The target is a protein annotated as a hydrogenase maturation protease from an unclassified Caudoviricetes virus, and the sequence used here may be just one domain of it.

Target sequence: MAFHLQGSSSNRTSEVGQLIESFIDDNKEDFSMTQIGILEGLAEQVDDLGKEQEQTLTDKQNIIEEQAGKIEELEGEIE

The site is mostly helical, with acidic side chains lying beside a hydrophobic patch. The binder is an antibody Fv, numbered sequentially along each chain.

Starting design: VH: EVQLVQSGPELKKPGASVKVSCKASGYSFTKYAMNWVRQAPGQGLEWMGWIYARWGEITYADDFKGRFVFSLDTSVSTAYLQISSLKAEDTAVYYCERFGFVNNWGQGTLVTVSS VL: DIQVTQSPSSLSASVGDRVTITCITSTDVDSYLNWYQQKPGKVPKLLISGADFLQPGVPSRFSGSGSGTDFTLTISSLQPEDVATYYCLQNLDDIFTFGQGTKVEIK

Co-folded model of the target and the binder:
């Protein structure tokens, strides 16, 4: 079985969740319902982490843009 | 937020049938098995079995093979428990439970069977 | 089917006491054992999964231990809000079994 992992950090966490789902599907007869429930819970936690990371990056970008604007304002005042 | 909302209480006579619904929201319905659990008045919890939409699989505990039927409607994210030929001993609260590492319970459905 | 025997069936203890509930299975279930709490008039709630993994939001006075056939739920310091019936569940394979429950009361 070949895995293809691609993309940014947020894309990579989404891909980990998808790999867990594929692992369950590819090994249907090897897992008990309890084990499937554990794997699904992990996949859900990885997806949640990816969403938190995306929000954190968005928040940091907004801060960077605000700081850049303040720097431009201060640079204008020196002249 | 995960929610399991069950249908309201039922009062039935012996020999009738009942269908309890459990509507799920807040998660991918087909990824998790749904357990059914019975609790007769003043008694402990009894695992009845599970249904798993992903592969269309159902398992019943031995005591619940026969008159108890699990089903799903994935288009409305709803699990069903149907009990036929009701007996007085079927009087209980019936719970649905999203089975997994993360666990959620419906509020329970009281089914009362009396003449 | 795997049999699950829970003991004691009921107990009464004072606030602050250490409470221990035992669950014994008829065959080796590895660590596939859950603990549930059901407060009077409420739906059951998962406390511990996999014998010893405390669920988020569950107070740290609850702990689980054991593997194989012998399992223990411990409440290190019993509180008034811990009045409940406690159940273990074996979930090794596709057939699950609840213990018969332990009712915990305050003296």
């Amino acid at each position: 079985m070949a895995f293809h992992l691609q993309g940014s950090s947020s894309n990579r966490t989404s891909e980990v969740g998808q790999l867990i789902e594929s692992f369950i599907d590819d090994n249907k007869e090897d897992f008990s319902m309890t084990q499937i429930g554990i794997l699904e819970g992990l996949a859900e936690q990885v997806d949640d982490l990816g969403k938190e990371q995306e929000q954190t990056l968005t928040d940091k970008q907004n801060i960077i843009e605000e700081q850049a604007g303040k720097i431009e304002e201060l640079e204008g005042e020196i002249e | 937020e995960v929610q399991l909302v069950q249908s309201g209480p039922e009062l039935k006579k012996p020999g009738a049938s009942v269908k309890v619904s459990c509507k799920a929201s807040g998660y991918s319905f087909t990824k998790y098995a749904m357990n059914w659990v019975r609790q007769a008045p003043g008694q402990g919890l009894e695992w009845m079995g599970w249904i798993y939409a992903r592969w269309g699989e159902i398992t019943y505990a031995d005591d619940f093979k026969g008159r108890f039927v699990f089903s799903l409607d994935t288009s409305v994210s709803t699990a069903y428990l149907q009990i036929s030929s009701l007996k007085a001993e079927d009087t209980a609260v019936y719970y649905c439970e999203r089975f997994g590492f993360v666990n959620n319970w419906g509020q329970g459905t009281l089914v009362t069977v009396s003449s | 089917d795997i049999q699950v025997t829970q003991s004691p069936s009921s107990l009464s203890a004072s606030v602050g006491d250490r409470v221990t509930i035992t669950c014994i299975t008829s065959t080796d279930v590895d660590s596939y054992l859950n603990w549930y709490q059901q407060k009077p008039g409420k739906v059951p709630k998962l406390l511990i999964s996999g014998a010893d993994f405390l669920q988020p939001g569950v107070p740290s006075r609850f702990s689980g231990s054991g593997s194989g056939t012998d399992f223990t739920l411990t409440i290190s310091s019993l509180q008034p809000e811990d009045v409940a019936t406690y159940y273990c569940l074996q979930n090794l394979d596709d057939i699950f079994t609840f213990g018969q429950g332990t009712k915990v009361e305050i003296k």

At the start, heavy-chain W50, Y52, W55 and F99 cover the patch formed by target I24, M33 and I36. Heavy-chain R54 forms salt bridges with target E21, D25 and E40, while the light chain meets target M33, T34 and Q35. Every structure and outcome here comes from computation, and none is measured. Each mutant is compared with the reference, the best design so far, which is initially the starting design.

Q: Would the heavy-chain E57->G/F99->P mutant outcompete the reference for the target?

A: Plausibly not; they are predicted to be evenly matched. G57 gives up a salt bridge to target K28, and P99 loses the phenylalanine's packing against target M33 and T34. Neither contact seems essential, but the reference stays.

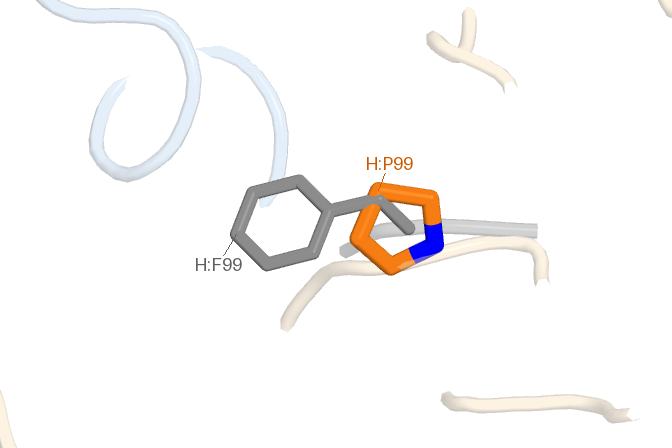
Heavy-chain F99->P, with the old binder laid onto the new pose and no target residue near enough to draw; close-ups show old side chains in gray, new ones in orange and target residues in blue. Each close-up shows one of several predicted models, with close polar atoms joined by dashes; the discussion ignores those that don't recur across predictions.

Q: Should I expect heavy-chain Y27->F/F99->Q to boost binding?

A: No, expect about the same binding. Position 27 only grazes target E44 with either ring. Q99 barely reaches target M33 and T34, which again suggests that the phenylalanine's packing there is dispensable.

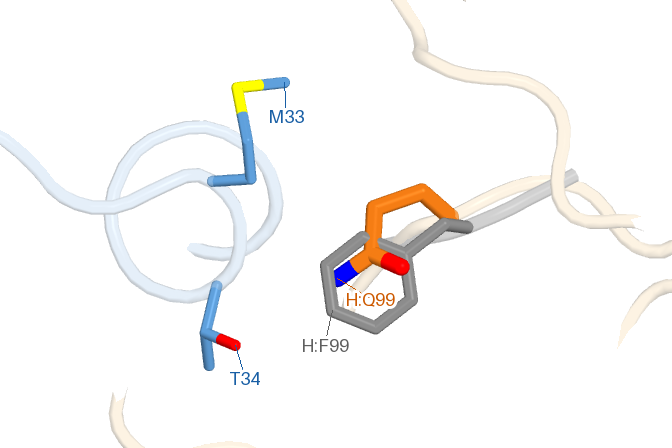
Heavy-chain F99->Q beside target M33 and T34.

Q: Is heavy-chain F99->M/light-chain D93->Y something I'd regret ordering, binding-wise?

A: Not really; predicted binding is essentially unchanged. M99 still rests against target M33, and light-chain position 93 stays at the fringe of target S32 and T34. The salt bridge from heavy-chain E57 to target K28 disappears at no apparent cost.

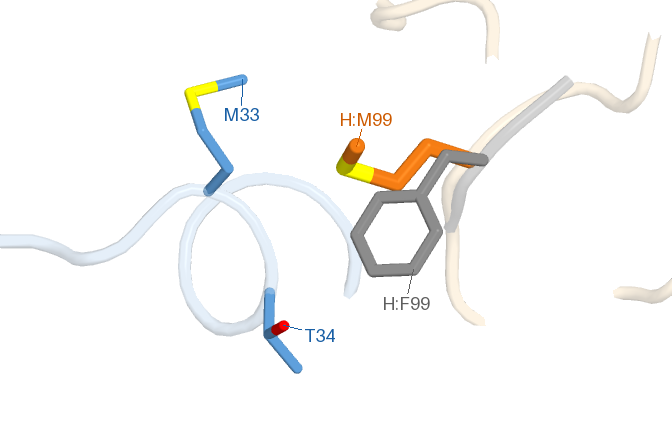
Heavy-chain F99->M beside target M33 and T34.

Q: True or false: heavy-chain K31->H/light-chain N91->Y would cost the binder some of its binding?

A: False; binding is predicted to hold. H31 trades a salt bridge with target E21 for a hydrogen bond and adds packing against target R12. Y91 keeps the backbone hydrogen bond to target T34. Elsewhere, gains and losses may cancel: heavy-chain S28 finds a hydrogen bond to target N11, for example, while light-chain Y32 loses its bond to target Q35.

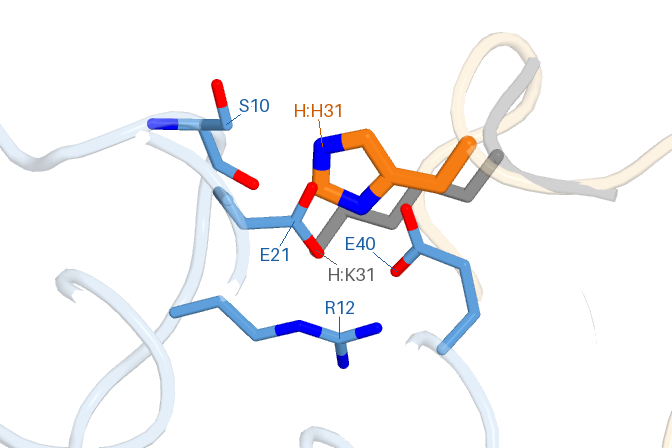
Heavy-chain K31->H with target S10, R12, E21 and E40.

Q: Is the binder worse than the reference after heavy-chain F99->H/light-chain F96->I?

A: No, it is expected to bind about the same. H99 keeps the packing against target M33 and T34 and adds hydrogen bonds to their backbone, while I96 loses a marginal contact. The new bonds may only repay the cost of taking a polar ring out of water. The starting design remains the reference.

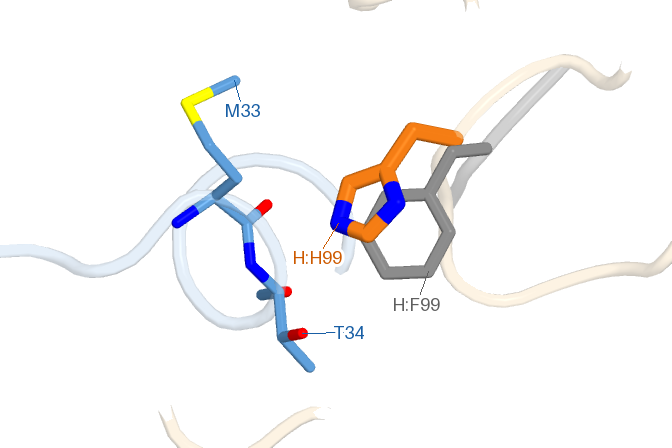
Heavy-chain F99->H beside target M33 and T34.

Q: Would the heavy-chain K31->H/V102->Y mutant outcompete the reference?

A: Yes, it is predicted to, and it becomes the reference. V102 has no steady contact, whereas the longer tyrosine reaches target G41 and Q45. H31 hydrogen-bonds to target E21, heavy-chain A33 settles against target M33, and the salt bridge to target K28 is lost. Since K31->H brings no gain in its earlier pairing, the tyrosine is the likelier contributor, though neither substitution is tested alone.

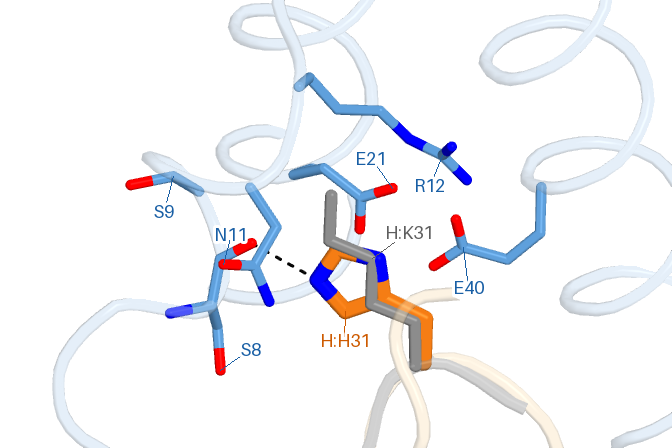
Heavy-chain K31->H near target N11, R12, E21 and E40, with the old binder laid onto the new pose.

Q: Should I expect heavy-chain W55->L/R98->F to boost binding?

A: No, expect a decline. The broad tryptophan spans target I24, K28 and I36, but leucine reaches only I36. F98 cannot replace the arginine's salt bridge to target E44. Either loss could matter, and new hydrogen bonds from heavy-chain S28 to target R12 and E44 apparently do not compensate.

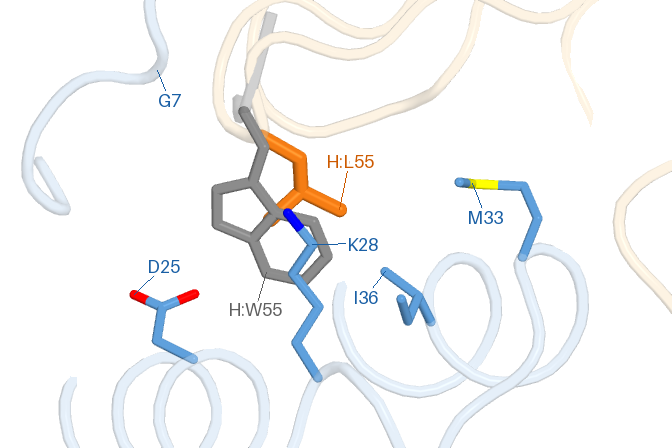
Heavy-chain W55->L near target D25, K28, M33 and I36, with the old binder laid onto the new pose.

Q: Would I regret ordering heavy-chain Y52->W/R54->Y?

A: Probably; predicted binding gets worse. W52 keeps the packing against target M33 and I36 and extends to G37. Y54 hydrogen-bonds to target E21 and D25, but the arginine's salt bridges are gone. Removing a positive charge from this acidic cluster is a likely cause, although heavy-chain Y32 also loses its hold on target E40.

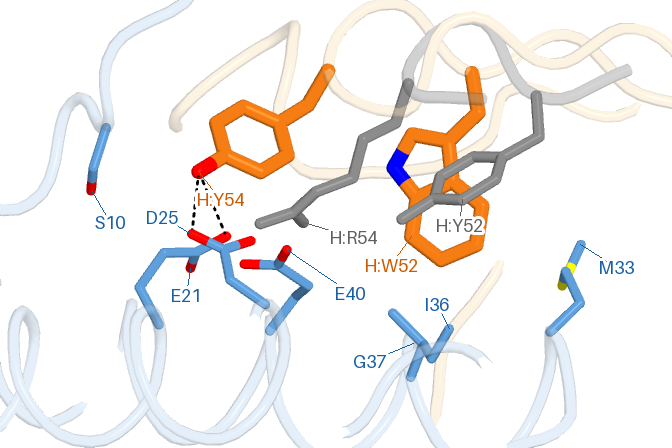
Heavy-chain Y52->W/R54->Y with target E21, D25, M33, I36, G37 and E40.

Q: True or false: heavy-chain R54->A/light-chain N91->Q would cost the binder some of its binding?

A: True, and the predicted loss is large. The mutant cannot be placed reliably on the target, so its contacts are unknown. Alanine has neither the charge nor the reach that R54 brings to target E21, D25 and E40. Replacing N91, which sits against target T34, may also contribute.

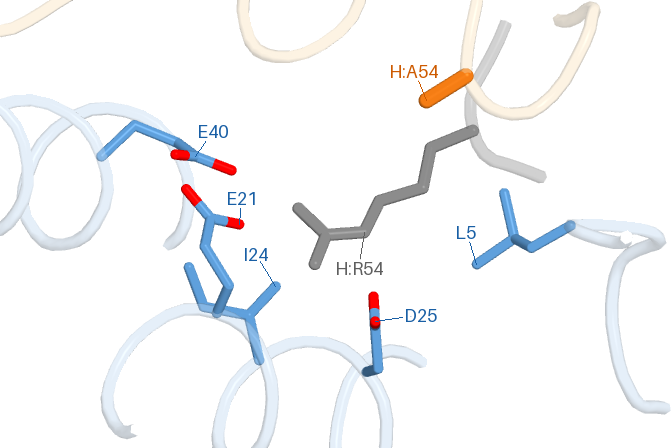
Heavy-chain R54->A with target L5, E21, I24, D25 and E40.

Q: Is the binder worse than the reference after heavy-chain T30->K/H31->K/Y102->V?

A: Yes, its modelled binding is weaker. This mutant undoes both adopted substitutions and also loses the contact between T30 and target L5. K31 recovers its salt bridge to target E21, but V102 only brushes the helix that tyrosine lies against. That fits a useful role for Y102 without isolating it.

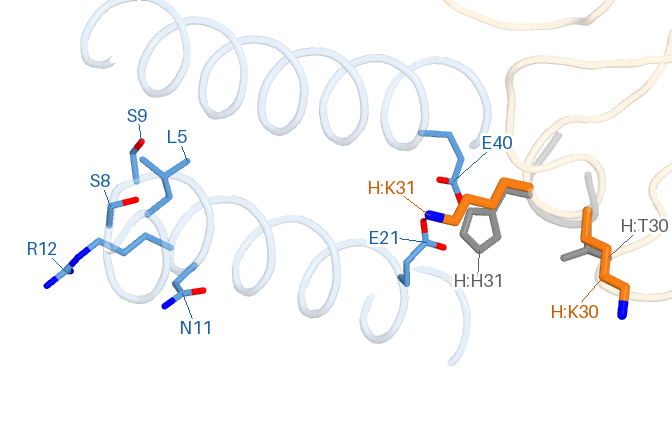
Heavy-chain T30->K/H31->K with target L5, N11, R12, E21 and E40.

Q: Would the heavy-chain R54->K/W55->Y mutant outcompete the reference?

A: No, it is predicted to lose. K54 keeps the salt bridges, and Y55 packs against target K28 and I36 while hydrogen-bonding to D25. However, neither packs against target I24, and the arginine's hydrogen bond to the backbone of target E21 is gone. Shape seems to matter here as well as charge.

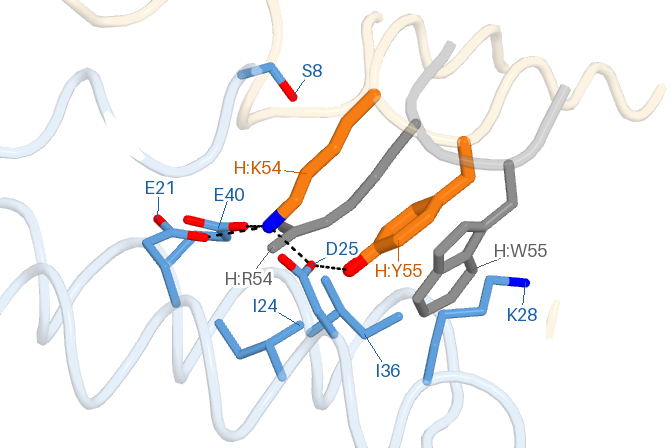
Heavy-chain R54->K/W55->Y with target E21, I24, D25, K28, I36 and E40.

Q: Should I expect heavy-chain Y52->E/heavy-chain G100->D/light-chain F96->L to boost binding?

A: No, expect a decline. No trustworthy pose emerges, so any explanation is tentative. The mutant removes a ring from target M33 and I36 and brings negative charges toward an already acidic surface, either of which could hurt.

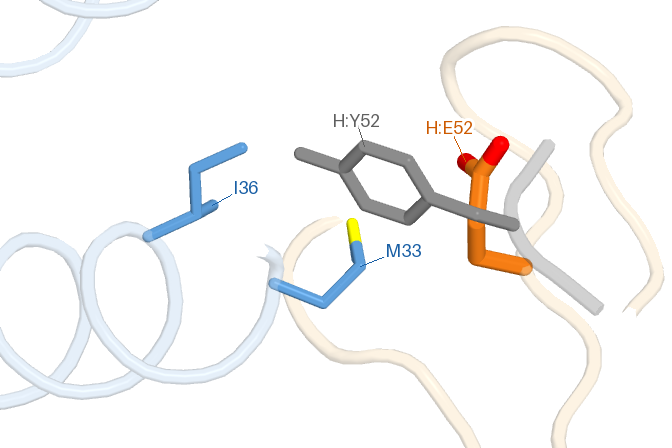
Heavy-chain Y52->E beside target M33 and I36.

Q: Is heavy-chain Y52->L/light-chain L92->G an order I'd regret?

A: Probably; computed binding weakens. L52 touches target M33 but no longer I36, suggesting that a hydrophobic side chain also needs reach here. G92 loses only a glancing contact with target S32, yet it may loosen its loop, and light-chain Y32 shifts its packing from target Q35 to I38.

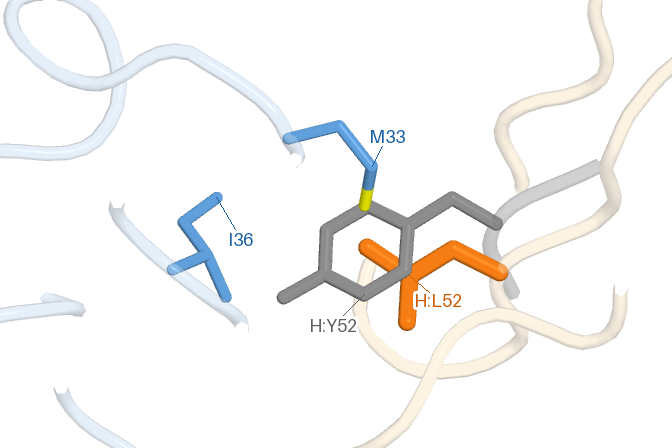
Heavy-chain Y52->L beside target M33 and I36.

Q: True or false: heavy-chain S28->G/W55->F would cost the binder some of its binding?

A: True, a loss is predicted, though the contacts at these positions do not explain it. F55 meets target I24, K28 and I36 as tryptophan does, and position 28 has no steady contact either way. The effect may be indirect, since heavy-chain H31 loses its hydrogen bond to target E21 and heavy-chain A33 leaves target M33.

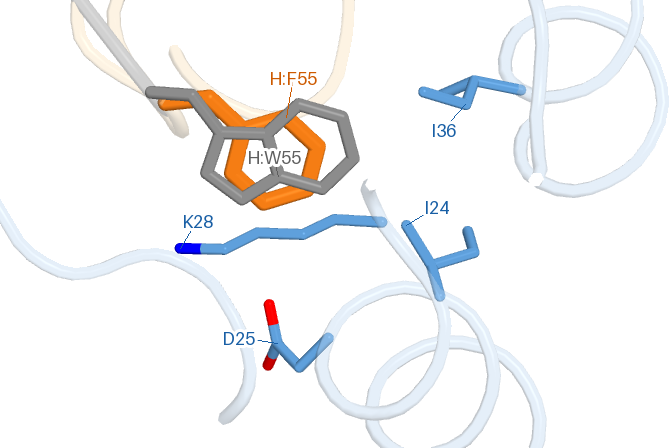
Heavy-chain W55->F with target I24, D25, K28 and I36.

Q: Is the binder worse than the reference after heavy-chain R54->F/light-chain D93->V?

A: Yes, it is predicted to bind far worse, and its position on the target is uncertain. D93 is peripheral and tolerates tyrosine in an earlier mutant, so suspicion falls on F54. Phenylalanine offers the target's acidic cluster neither a charge nor a hydrogen-bonding side chain.

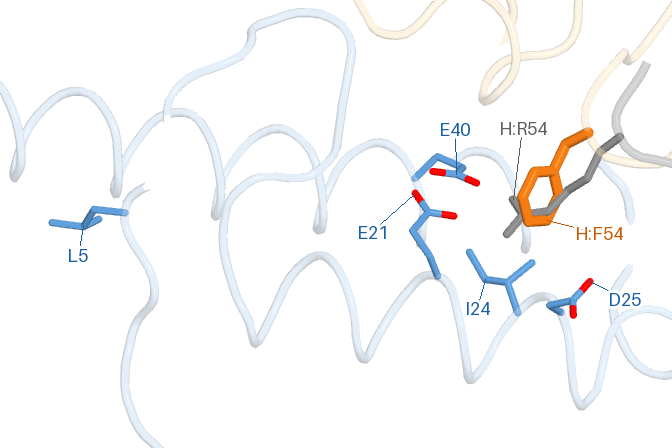
Heavy-chain R54->F with target L5, E21, I24, D25 and E40.

Q: Would the heavy-chain Y32->F/F99->L mutant outcompete the reference?

A: Yes, the prediction favors it, and both substitutions carry forward into the new reference. Y32 hydrogen-bonds to target R12, E44 and the backbone of E40, whereas F32 packs along E40, G41 and E44. Glycine leaves an open spot on a helix, which may suit a plain ring. L99 keeps contact with target M33, and heavy-chain H31 gains a hydrogen bond to target R12. The earlier tolerance at position 99 points toward F32, but the credit cannot be separated.

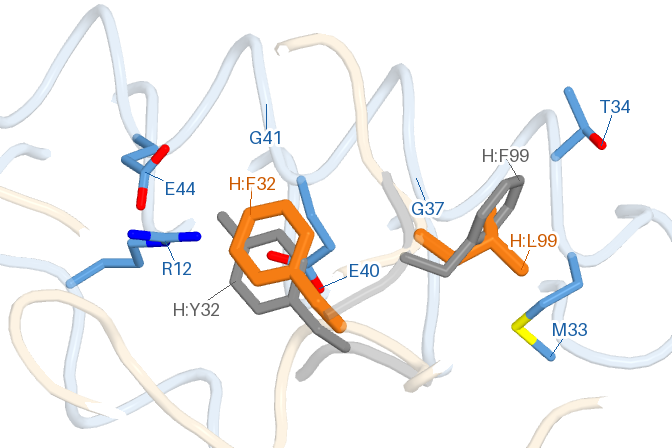
Heavy-chain Y32->F/F99->L with target R12, M33, T34, G37, E40, G41 and E44.

Q: Should I expect heavy-chain S28->T/heavy-chain F101->P/light-chain D93->T to boost binding?

A: Yes, a boost is predicted, and this mutant becomes the reference. T28 turns a faint contact with target N11 into packing. P101 keeps the contact with target I38 and adds G41, which heavy-chain Y102 also regains. T93 has no steady contact, but it removes a negative charge near an acidic target. Proline may also stiffen its loop, and any of these changes could contribute.

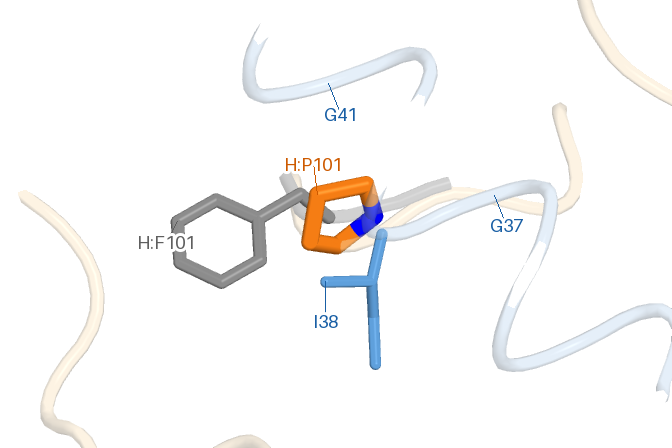
Heavy-chain F101->P with target G37, I38 and G41.

Q: Would I regret ordering heavy-chain G100->E/light-chain Y32->G?

A: Probably; predicted binding is far worse. Light-chain G32 loses the tyrosine's packing against target T34 and Q35 and its hydrogen bond to Q35. E100 does touch target G37, but it puts bulk and negative charge close to the helix, and heavy-chain P101 loses contact with target G41. Either substitution could be responsible, and neither is kept.

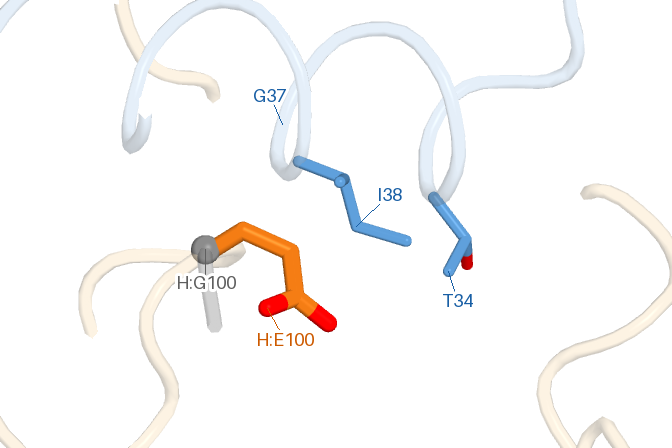
Heavy-chain G100->E with target T34, G37 and I38.

The best design overall carries heavy-chain S28->T/K31->H/Y32->F/F99->L/F101->P/V102->Y and light-chain D93->T. It is predicted to bind far better than the starting design, with moderate confidence in the modelled interface.

Final design: VH: EVQLVQSGPELKKPGASVKVSCKASGYTFTHFAMNWVRQAPGQGLEWMGWIYARWGEITYADDFKGRFVFSLDTSVSTAYLQISSLKAEDTAVYYCERLGPYNNWGQGTLVTVSS VL: DIQVTQSPSSLSASVGDRVTITCITSTDVDSYLNWYQQKPGKVPKLLISGADFLQPGVPSRFSGSGSGTDFTLTISSLQPEDVATYYCLQNLTDIFTFGQGTKVEIK

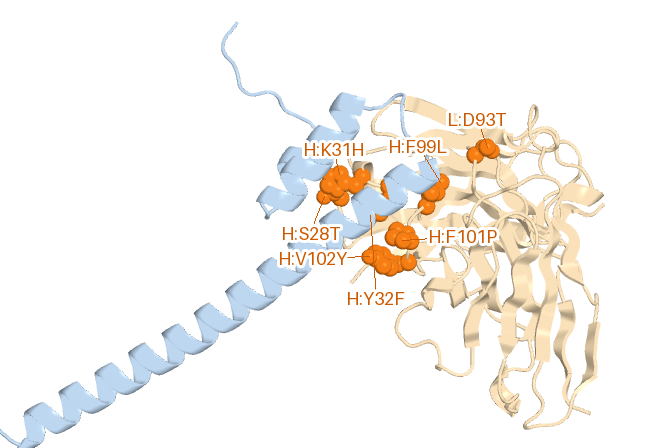
The whole final complex, with the target in pale blue, the binder in pale orange and side chains that differ from the start as orange spheres.

Against this target, the predictions favor arginine at heavy-chain 54, facing target E21, D25 and E40, flanked by tyrosine at 52 and tryptophan at 55 over target I24, M33 and I36. They also favor keeping heavy-chain R98 paired with target E44, and light-chain Y32 against target T34 and Q35. Because the substitutions come in groups, each of these preferences is an inference.

The predicted gains accompany closer packing along the target helix from I38 to Q45, by heavy-chain F32, P101 and Y102, with heavy-chain T28 and H31 meeting target N11 and R12. Heavy-chain position 99 accepts varied side chains, and the salt bridge from heavy-chain E57 appears optional. The predictions argue against uncharged residues at heavy-chain 54, especially nonpolar ones, against smaller side chains at heavy-chain 52 and 55 or light-chain 32, and against acidic residues at heavy-chain 52 or 100.